# Substitutions in a minibinder against haloacetate dehalogenase H-1

The target was haloacetate dehalogenase H-1 from Sulfitobacter.

Target sequence: MPDLTLDDLSLHYEIEGDGPPLVLLAGMLSDNAAWTPLIPLLRDRFTLIRPDNRTTGRTTPVNAPATMNDMVQDVVALMDHLGHPRFHVAGHSMGGLMTLEVAGLFPDRVASATVMASGRVRSPRTTAVFEALLAIRRMPGGEEAWLRALYPWIFRPEFFAQPGSVEAALEAAQAYPYAQTADAMAHQLDAFKAFRPQARLSDIACPTLILYAAQDVLVPPALARPGFEGIADLREATVEDAGHSIVWDAPQSVVSHLDDFLSAHPFS

Starting binder sequence: SKLRKKILAEAEKAFDKFMDYLYDHLIEDVEVNKEAWKLLYAAEKAAKYGKNDKEAEEAAKKLYDFMEKFIEEQKKK

Predicted starting complex, target first:
Amino acid sequence: MPDLTLDDLSLHYEIEGDGPPLVLLAGMLSDNAAWTPLIPLLRDRFTLIRPDNRTTGRTTPVNAPATMNDMVQDVVALMDHLGHPRFHVAGHSMGGLMTLEVAGLFPDRVASATVMASGRVRSPRTTAVFEALLAIRRMPGGEEAWLRALYPWIFRPEFFAQPGSVEAALEAAQAYPYAQTADAMAHQLDAFKAFRPQARLSDIACPTLILYAAQDVLVPPALARPGFEGIADLREATVEDAGHSIVWDAPQSVVSHLDDFLSAHPFS
Amino acid sequence: SKLRKKILAEAEKAFDKFMDYLYDHLIEDVEVNKEAWKLLYAAEKAAKYGKNDKEAEEAAKKLYDFMEKFIEEQKKK
């Protein structure tokens, strides 16, 4: 039930755990639940703060203005509300772009930045994938079909070799009571397509980890890598056994890299 | 200096338009992206840490020259 009122927006967030604040920023088509596999692995060491970005989850109204810059300002407003003048930020995909914006525009607020399965290079293929998924979703019978079309882009190949894994993912998605609607998905996609970074990577003062997913076919590491080289205190690592949904494909590996990184950069 | 900030801001605007060009023409080329980002970062470094305004101008010019040459070559195809 934790919500923060911002002008005409009710920003929903989940908070749990103890320790230094770590805000986790979800990507396209995702909300706070995207981080579920990491929570039991991190909550004893960090206070985990997981907002639902505009257009997702329980953040309302779903038709509120939604630019990426609005979402970045929401994160800072949330951390002000929670009394955290400094914090760690980690983001997946679109949330990784948000992470770099927060770190570059508010360098005095960010103790460290972690960017997962993300890239600043605009890809027409990535846009075409999301546009096709939305078109499928809007067809008769499309609420299942679009998920079946999504999964090959985001999960590692091994996911499909395990009996029942697709069916289990579909059942979980269909049972989720806070699922993004097709219209909210379209609204989010427009915000993503219009996004132009306002932060300069050279203004990022904090240690920054880029975590690539080796099997990511939606945001391939080779295409993404050139867009991060301007970060002064840059570390890069690769999770070998994951696709784009790096948190779900390889949660233990993600936590191992994140723990090593955050342990090397404590604050408080 | 104010001149270096203006040089960088103009280079960034041109870079954004170049990325829009690549996007609009369905160009997803790792090497073109790598070179364009490399030249932008050099312009940022020259504007922030360069010895003089000339270094910022020269770094921005390398970026402009690369982008213009690439677009000219695409139009011939």
């Amino acid at each position: 039930m934790p919500d923060l009122t911002l002008d005409d927006l009710s920003l929903h967030y989940e908070i749990e755990g103890d320790g230094p604040p770590l805000v986790l920023l979800a990507g396209m088509l995702s909300d706070n639940a995207a981080w579920t596999p990491l929570i039991p692995l991190l909550r004893d060491r960090f206070t985990l703060i997981r907002p639902d970005n505009r257009t997702t989850g329980r953040t309302t109204p779903v038709n509120a203005p939604a630019t990426m810059n609005d979402m970045v300002q929401d994160v800072v407003a949330l951390m002000d509300h929670l009394g955290h003048p400094r914090f760690h930020v980690a983001g997946h995909s679109m949330g990784g772009l948000m992470t770099l914006e927060v770190a570059g525009l508010f360098p005095d607020r960010v103790a460290s930045a972690t960017v997962m399965a993300s890239g600043r290079v605009r890809s027409p293929r990535t846009t075409a994938v999301f546009e096709a998924l939305l078109a499928i979703r809007r067809m008769p019978g499309g609420e299942e079909a679009w998920l079946r079309a999504l999964y090959p882009w985001i999960f590692r190949p091994e996911f499909f070799a395990q009996p029942g894994s697709v069916e289990a993912a579909l059942e979980a998605a269909q049972a989720y009571p806070y699922a993004q609607t097709a219209d909210a998905m379209a609204h989010q996609l427009d915000a993503f397509k219009a996004f132009r970074p306002q932060a300069r990577l050279s203004d990022i003062a904090c240690p920054t980890l880029i975590l690539y997913a080796a099997q990511d076919v939606l945001v391939p590491p080779a295409l993404a890598r050139p867009g991060f080289e301007g970060i002064a205190d840059l570390r890069e690592a690769t999770v070998e056994d994951a696709g784009h949904s790096i948190v779900w494909d390889a949660p233990q590996s993600v936590v191992s890299h994140l723990d090593d990184f955050l342990s090397a950069h404590p604050f408080s | 200096s104010k001149l270096r900030k203006k040089i960088l801001a103009e280079a960034e605007k041109a870079f954004d338009k170049f990325m829009d060009y690549l996007y609009d023409h369905l160009i997803e080329d790792v090497e073109v992206n790598k070179e364009a980002w490399k030249l932008l970062y050099a312009a940022e470094k020259a504007a922030k840490y360069g010895k003089n305004d000339k270094e910022a101008e020269e770094a921005a010019k390398k970026l402009y020259d690369f982008m213009e040459k690439f677009i000219e070559e695409q139009k011939k195809k």

All structures and binding changes described here were computed predictions, not laboratory measurements.

## E28F

In the binder's loop, E28 formed a salt bridge with target R125, hydrogen-bonded to S123 and lay against P124 and L223. With E28F in place, predicted binding fell far below that of the starting design. The variant could not be placed reliably on the target. Phenylalanine has neither a charge nor a hydrogen-bonding group, so it probably left R125 and S123 without a partner.

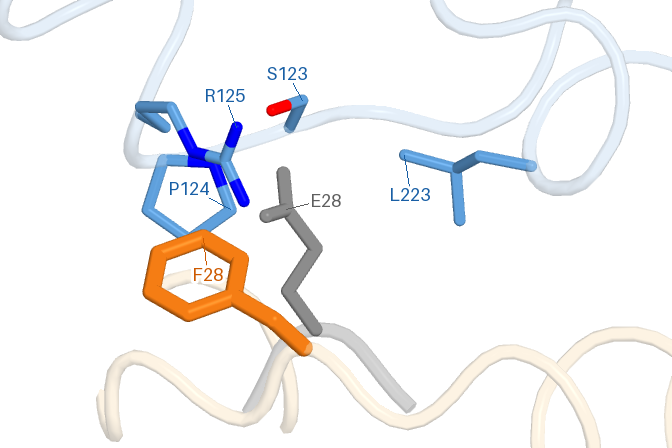
E28F overlaid on the earlier pose, with the old side chain gray, the new one orange and target S123, P124, R125 and L223 blue. In every panel, a dashed line is a polar contact in that particular model; the text goes by what most predictions agree on, which may be fewer bonds.

## K48H

K48, in the binder's second helix, hydrogen-bonded to target S202 and formed a salt bridge with D203. The prediction for K48H was a probable loss in affinity. The modelled binding position became uncertain. Histidine is shorter than lysine and mostly neutral, which likely made it a poorer partner for the acidic D203.

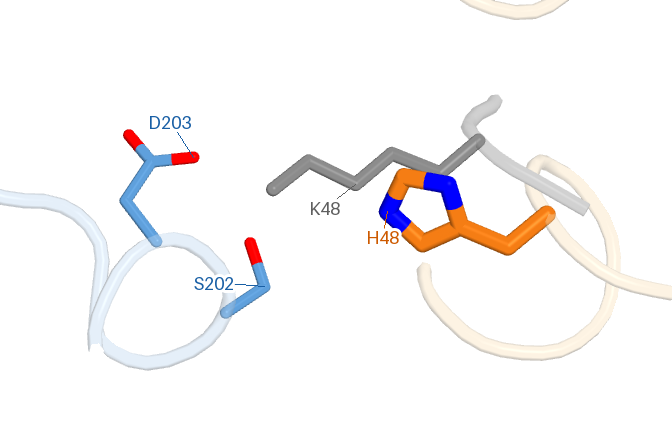
K48H beside target S202 and D203.

## K5E

K5, in the binder's first helix, had no consistent contact with the target. Carrying K5E, the binder formed a predicted interaction stronger than that of the running best, and the substitution was kept. E5 made a salt bridge with target R200, which already paired with binder E12. Exchanging a positive charge for a negative one near this arginine probably improved the electrostatic match.

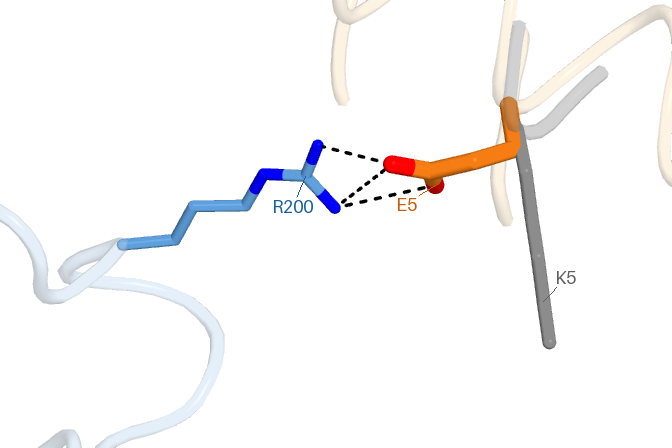
K5E beside target R200.

## Y23P and K48T

Binder Y23, in the first helix, rested against target R122, S123, P124 and T127 and hydrogen-bonded to T127, while binder K48 paired with target D203. With Y23P and K48T in place, computed binding dropped sharply below the running best. No dependable arrangement of the complex emerged. Proline tends to disrupt helices and threonine cannot form a salt bridge, so either substitution, or both, could have been responsible.

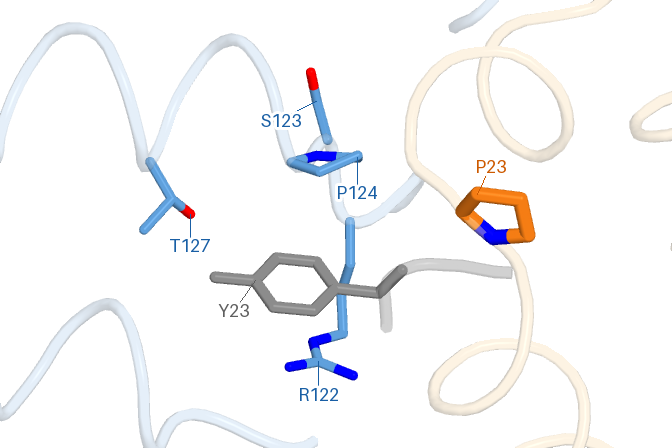
Y23P overlaid on the earlier pose, near target R122, S123, P124 and T127.

## W37F

W37, in the binder's second helix, lay against target R120, P226 and G227. The modelling pointed to a large gain in affinity for W37F, which joined K5E in the running best. F37 retained those contacts and also reached target V121, while binder Y41 gained a hydrogen bond to target R120. A single aromatic ring may have settled into this patch more easily than the bulkier indole.

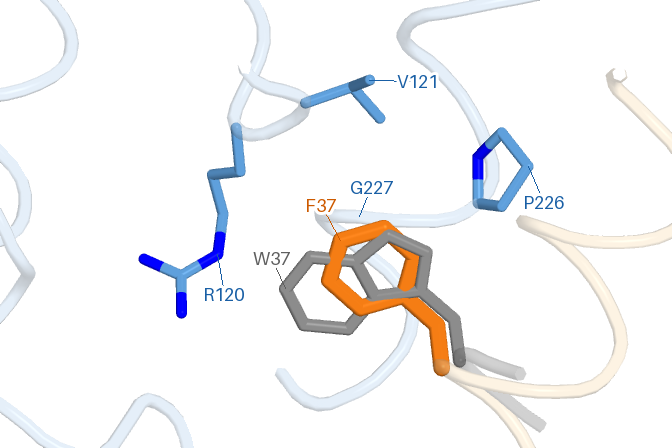
W37F among target R120, V121, P226 and G227.

## E44M and K48L

In the binder's second helix, E44 hydrogen-bonded to target S202, and K48 engaged both the S202 backbone and the charge of D203. Carrying E44M and K48L, the binder was predicted to interact far more weakly than the running best. Its placement was too uncertain to assign new contacts. Hydrophobic side chains probably suited this polar patch poorly, although the effects of the two could not be separated.

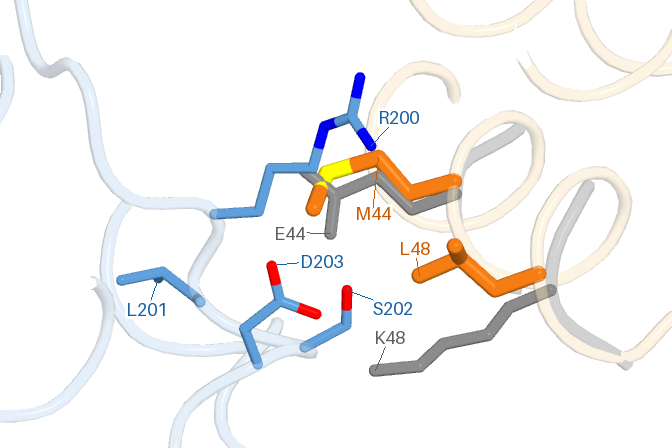
E44M and K48L overlaid on the earlier pose, near target R200, L201, S202 and D203.

## F37L

The ring of binder F37 touched target R120, V121, P226 and G227. With F37L in place, predicted binding fell steeply. L37 reached only P226, and binder Y41 lost both its hydrogen bond to target R120 and its packing against G227. Hydrophobicity alone was apparently not enough, as leucine lacks the broad, flat face that covered this patch.

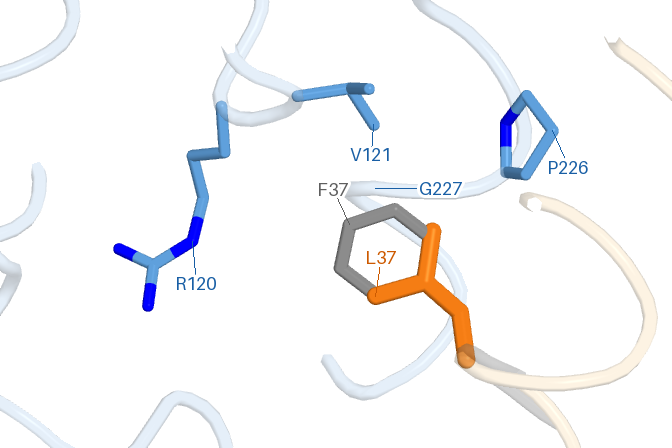
F37L among target R120, V121, P226 and G227.

## Y23H

Binder Y23 still lay along target R122, S123 and P124 and hydrogen-bonded to T127. The expected result of Y23H was a large loss in affinity against the running best. The binder adopted a different pose, in which H23 made no lasting target contact. In this sequence, the smaller ring may have been unable to hold the position that tyrosine had occupied.

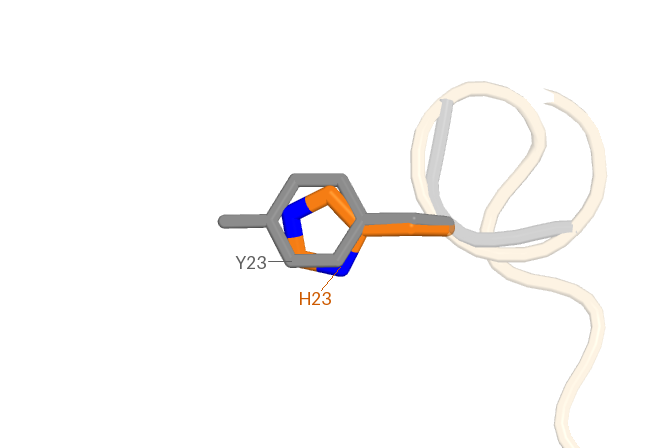
Y23H with the old binder overlaid on the new pose and no target residue near enough to draw.

## F37Y

Binder F37 remained against target R120, V121, P226 and G227. Carrying F37Y, the binder formed a modelled interaction that roughly matched that of the running best, so phenylalanine stayed. Y37 packed against V121, P226 and G227 and hydrogen-bonded to the R120 backbone. The six-membered ring common to both residues probably did most of the work, with no evident net benefit from the added bond.

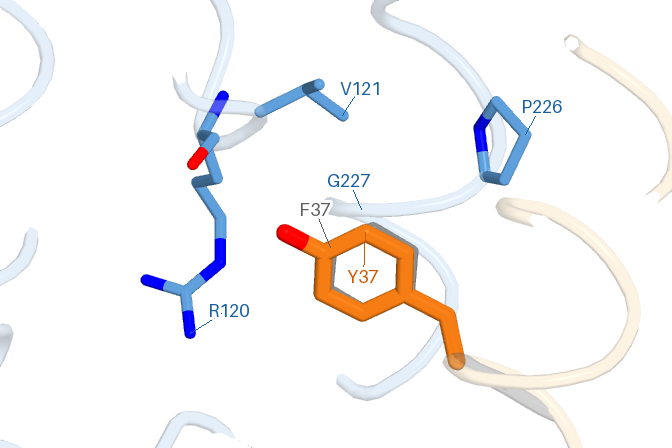
F37Y among target R120, V121, P226 and G227.

## E28T

In the running best, loop residue E28 hydrogen-bonded to target S123, paired with R125 and touched L223. With E28T in place, computed binding fell. T28 contacted only target P124. Although polar, threonine is short and uncharged, which likely explains why it could not stand in for glutamate.

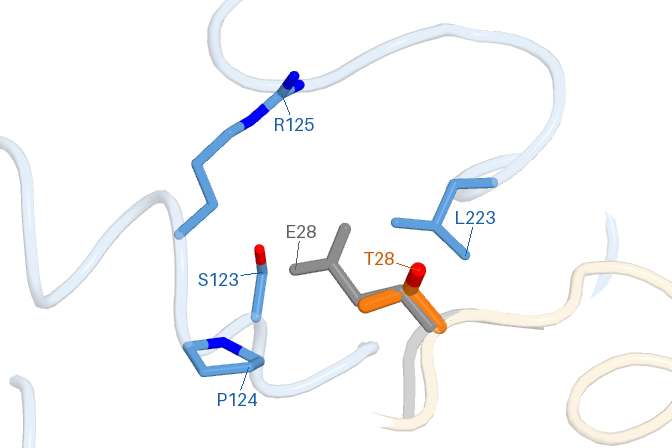
E28T near target S123, P124, R125 and L223.

## V30M

V30, early in the binder's second helix, sat against target A222 and L223. The prediction for V30M was a probable decline in affinity. M30 touched the same residues, but binder E28 lost its salt bridge with target R125. The longer side chain may have disturbed the neighbouring loop without gaining a new partner in return.

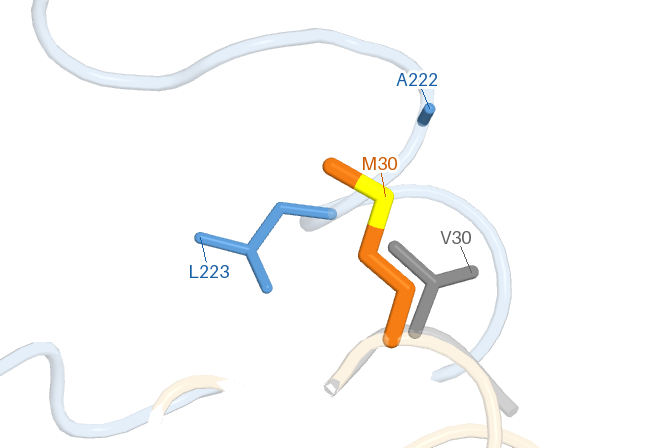
V30M beside target A222 and L223.

## M19Q and Y23H

In the binder's first helix, M19 only grazed target R122, while Y23 covered R122, S123 and P124 and hydrogen-bonded to T127. Carrying M19Q and Y23H, the binder was predicted to interact more strongly than the running best, and both substitutions were carried forward.

Q19 brushed target V121 and R122. H23 lay against R122, P124 and T127 and preserved the T127 hydrogen bond, though binder L26 lost contact with target P124. Since Y23H alone had been strongly unfavourable, Q19 apparently changed how well histidine was accommodated. Its faint contacts did not explain how, and M19Q was never tried alone.

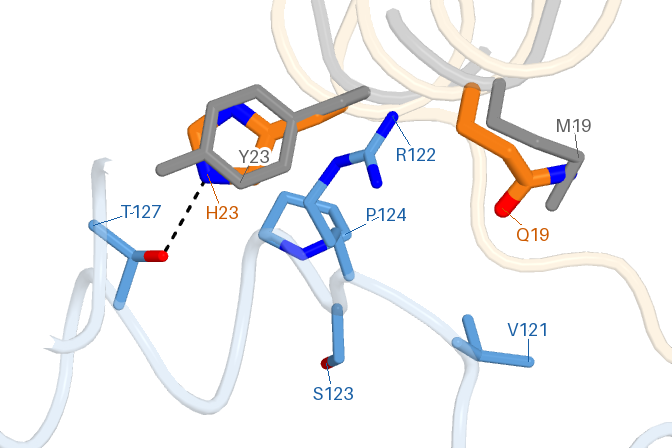
M19Q and Y23H near target V121, R122, S123, P124 and T127.

## Y41N

Y41, in the binder's second helix, touched target L201, G227, E229 and G230 and hydrogen-bonded to R120 and the G227 backbone. With Y41N in place, predicted binding stayed about level, and the running best kept tyrosine. N41 touched only G230. The contacts did not account for this tolerance, which suggested that tyrosine contributed less than its footprint implied.

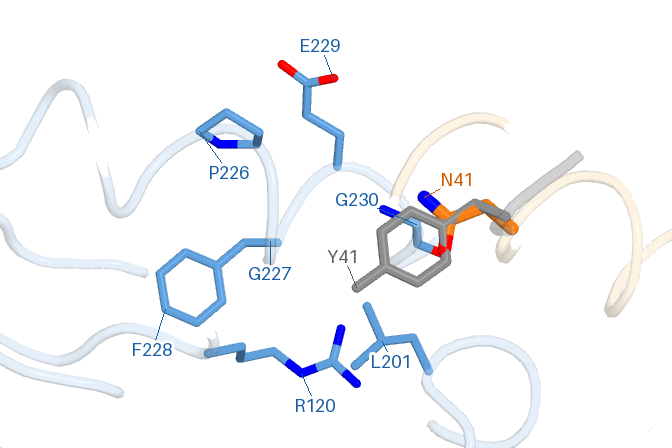
Y41N with nearby target residues, including R120, L201, G227, E229 and G230.

## H23Q

Binder H23 rested on target R122, P124 and T127, with a hydrogen bond to T127. For H23Q, the modelling indicated a large loss in affinity. Q23 retained the hydrogen bond and the P124 contact but no longer packed against R122 or T127. The bond alone therefore seemed insufficient, and a ring's packing probably mattered too.

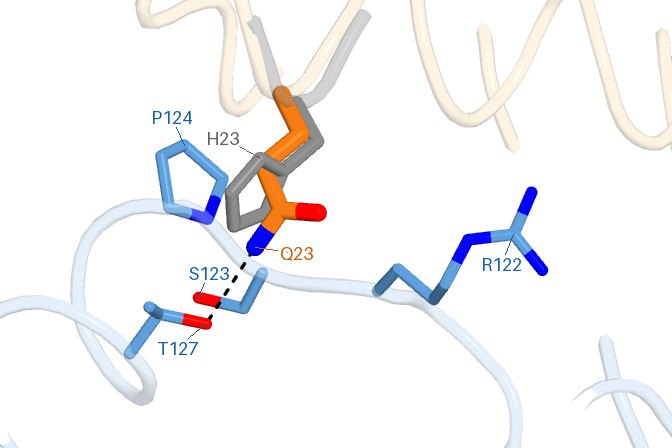
H23Q near target R122, S123, P124 and T127.

## V30I

Binder V30 still contacted target A222 and L223. Carrying V30I, the binder formed a predicted interaction on a par with that of the running best, and valine was retained. I30 met the same target residues. Isoleucine is β-branched like valine, so it may have fitted where the longer methionine had been unfavourable.

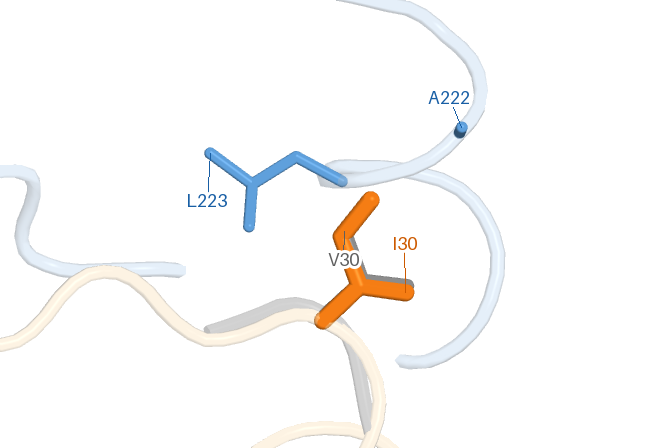
V30I beside target A222 and L223.

## The final design and what the predictions favored

The best design overall carried K5E, M19Q, Y23H and W37F. Its interface was modelled with confidence, and its predicted binding was far stronger than that of the starting design.

Final binder sequence: SKLREKILAEAEKAFDKFQDYLHDHLIEDVEVNKEAFKLLYAAEKAAKYGKNDKEAEEAAKKLYDFMEKFIEEQKKK

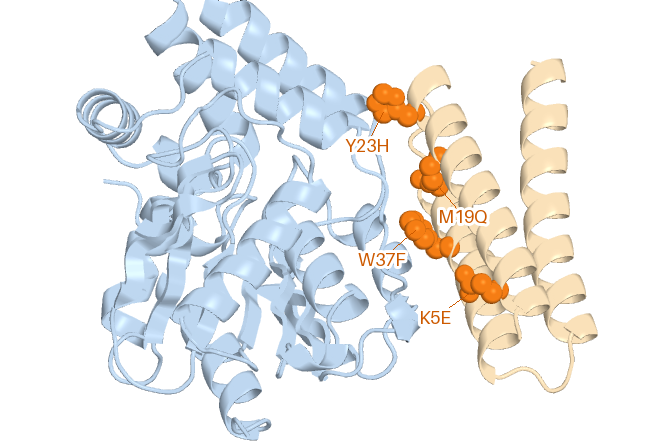
The final complex, with the target pale blue, the binder pale orange and the side chains that differ from the start as orange spheres.

The predictions favored aromatic rings at binder positions 37 and 23. At 37, phenylalanine or tyrosine suited the target surface around V121, P226 and G227, whereas tryptophan and leucine fared much worse. At 23, they favored a ring that could both pack against target R122 and P124 and hydrogen-bond to T127: tyrosine, or histidine when accompanied by Q19. Glutamine at 23 and histidine without Q19 were choices to avoid.

They also favored complementary charges: glutamate at binder position 5 for target R200, glutamate at 28 for target R125 and lysine at 48 for target D203. Every variant that replaced E28 or K48 lost predicted affinity, including the one that made both 44 and 48 hydrophobic. Binder E12 and D20 also paired with target arginines but were not varied.

At binder position 30, a compact, branched hydrophobic residue, valine or isoleucine, was favored over methionine against target A222 and L223. Position 41 appeared more forgiving, accepting asparagine in place of tyrosine with little predicted change.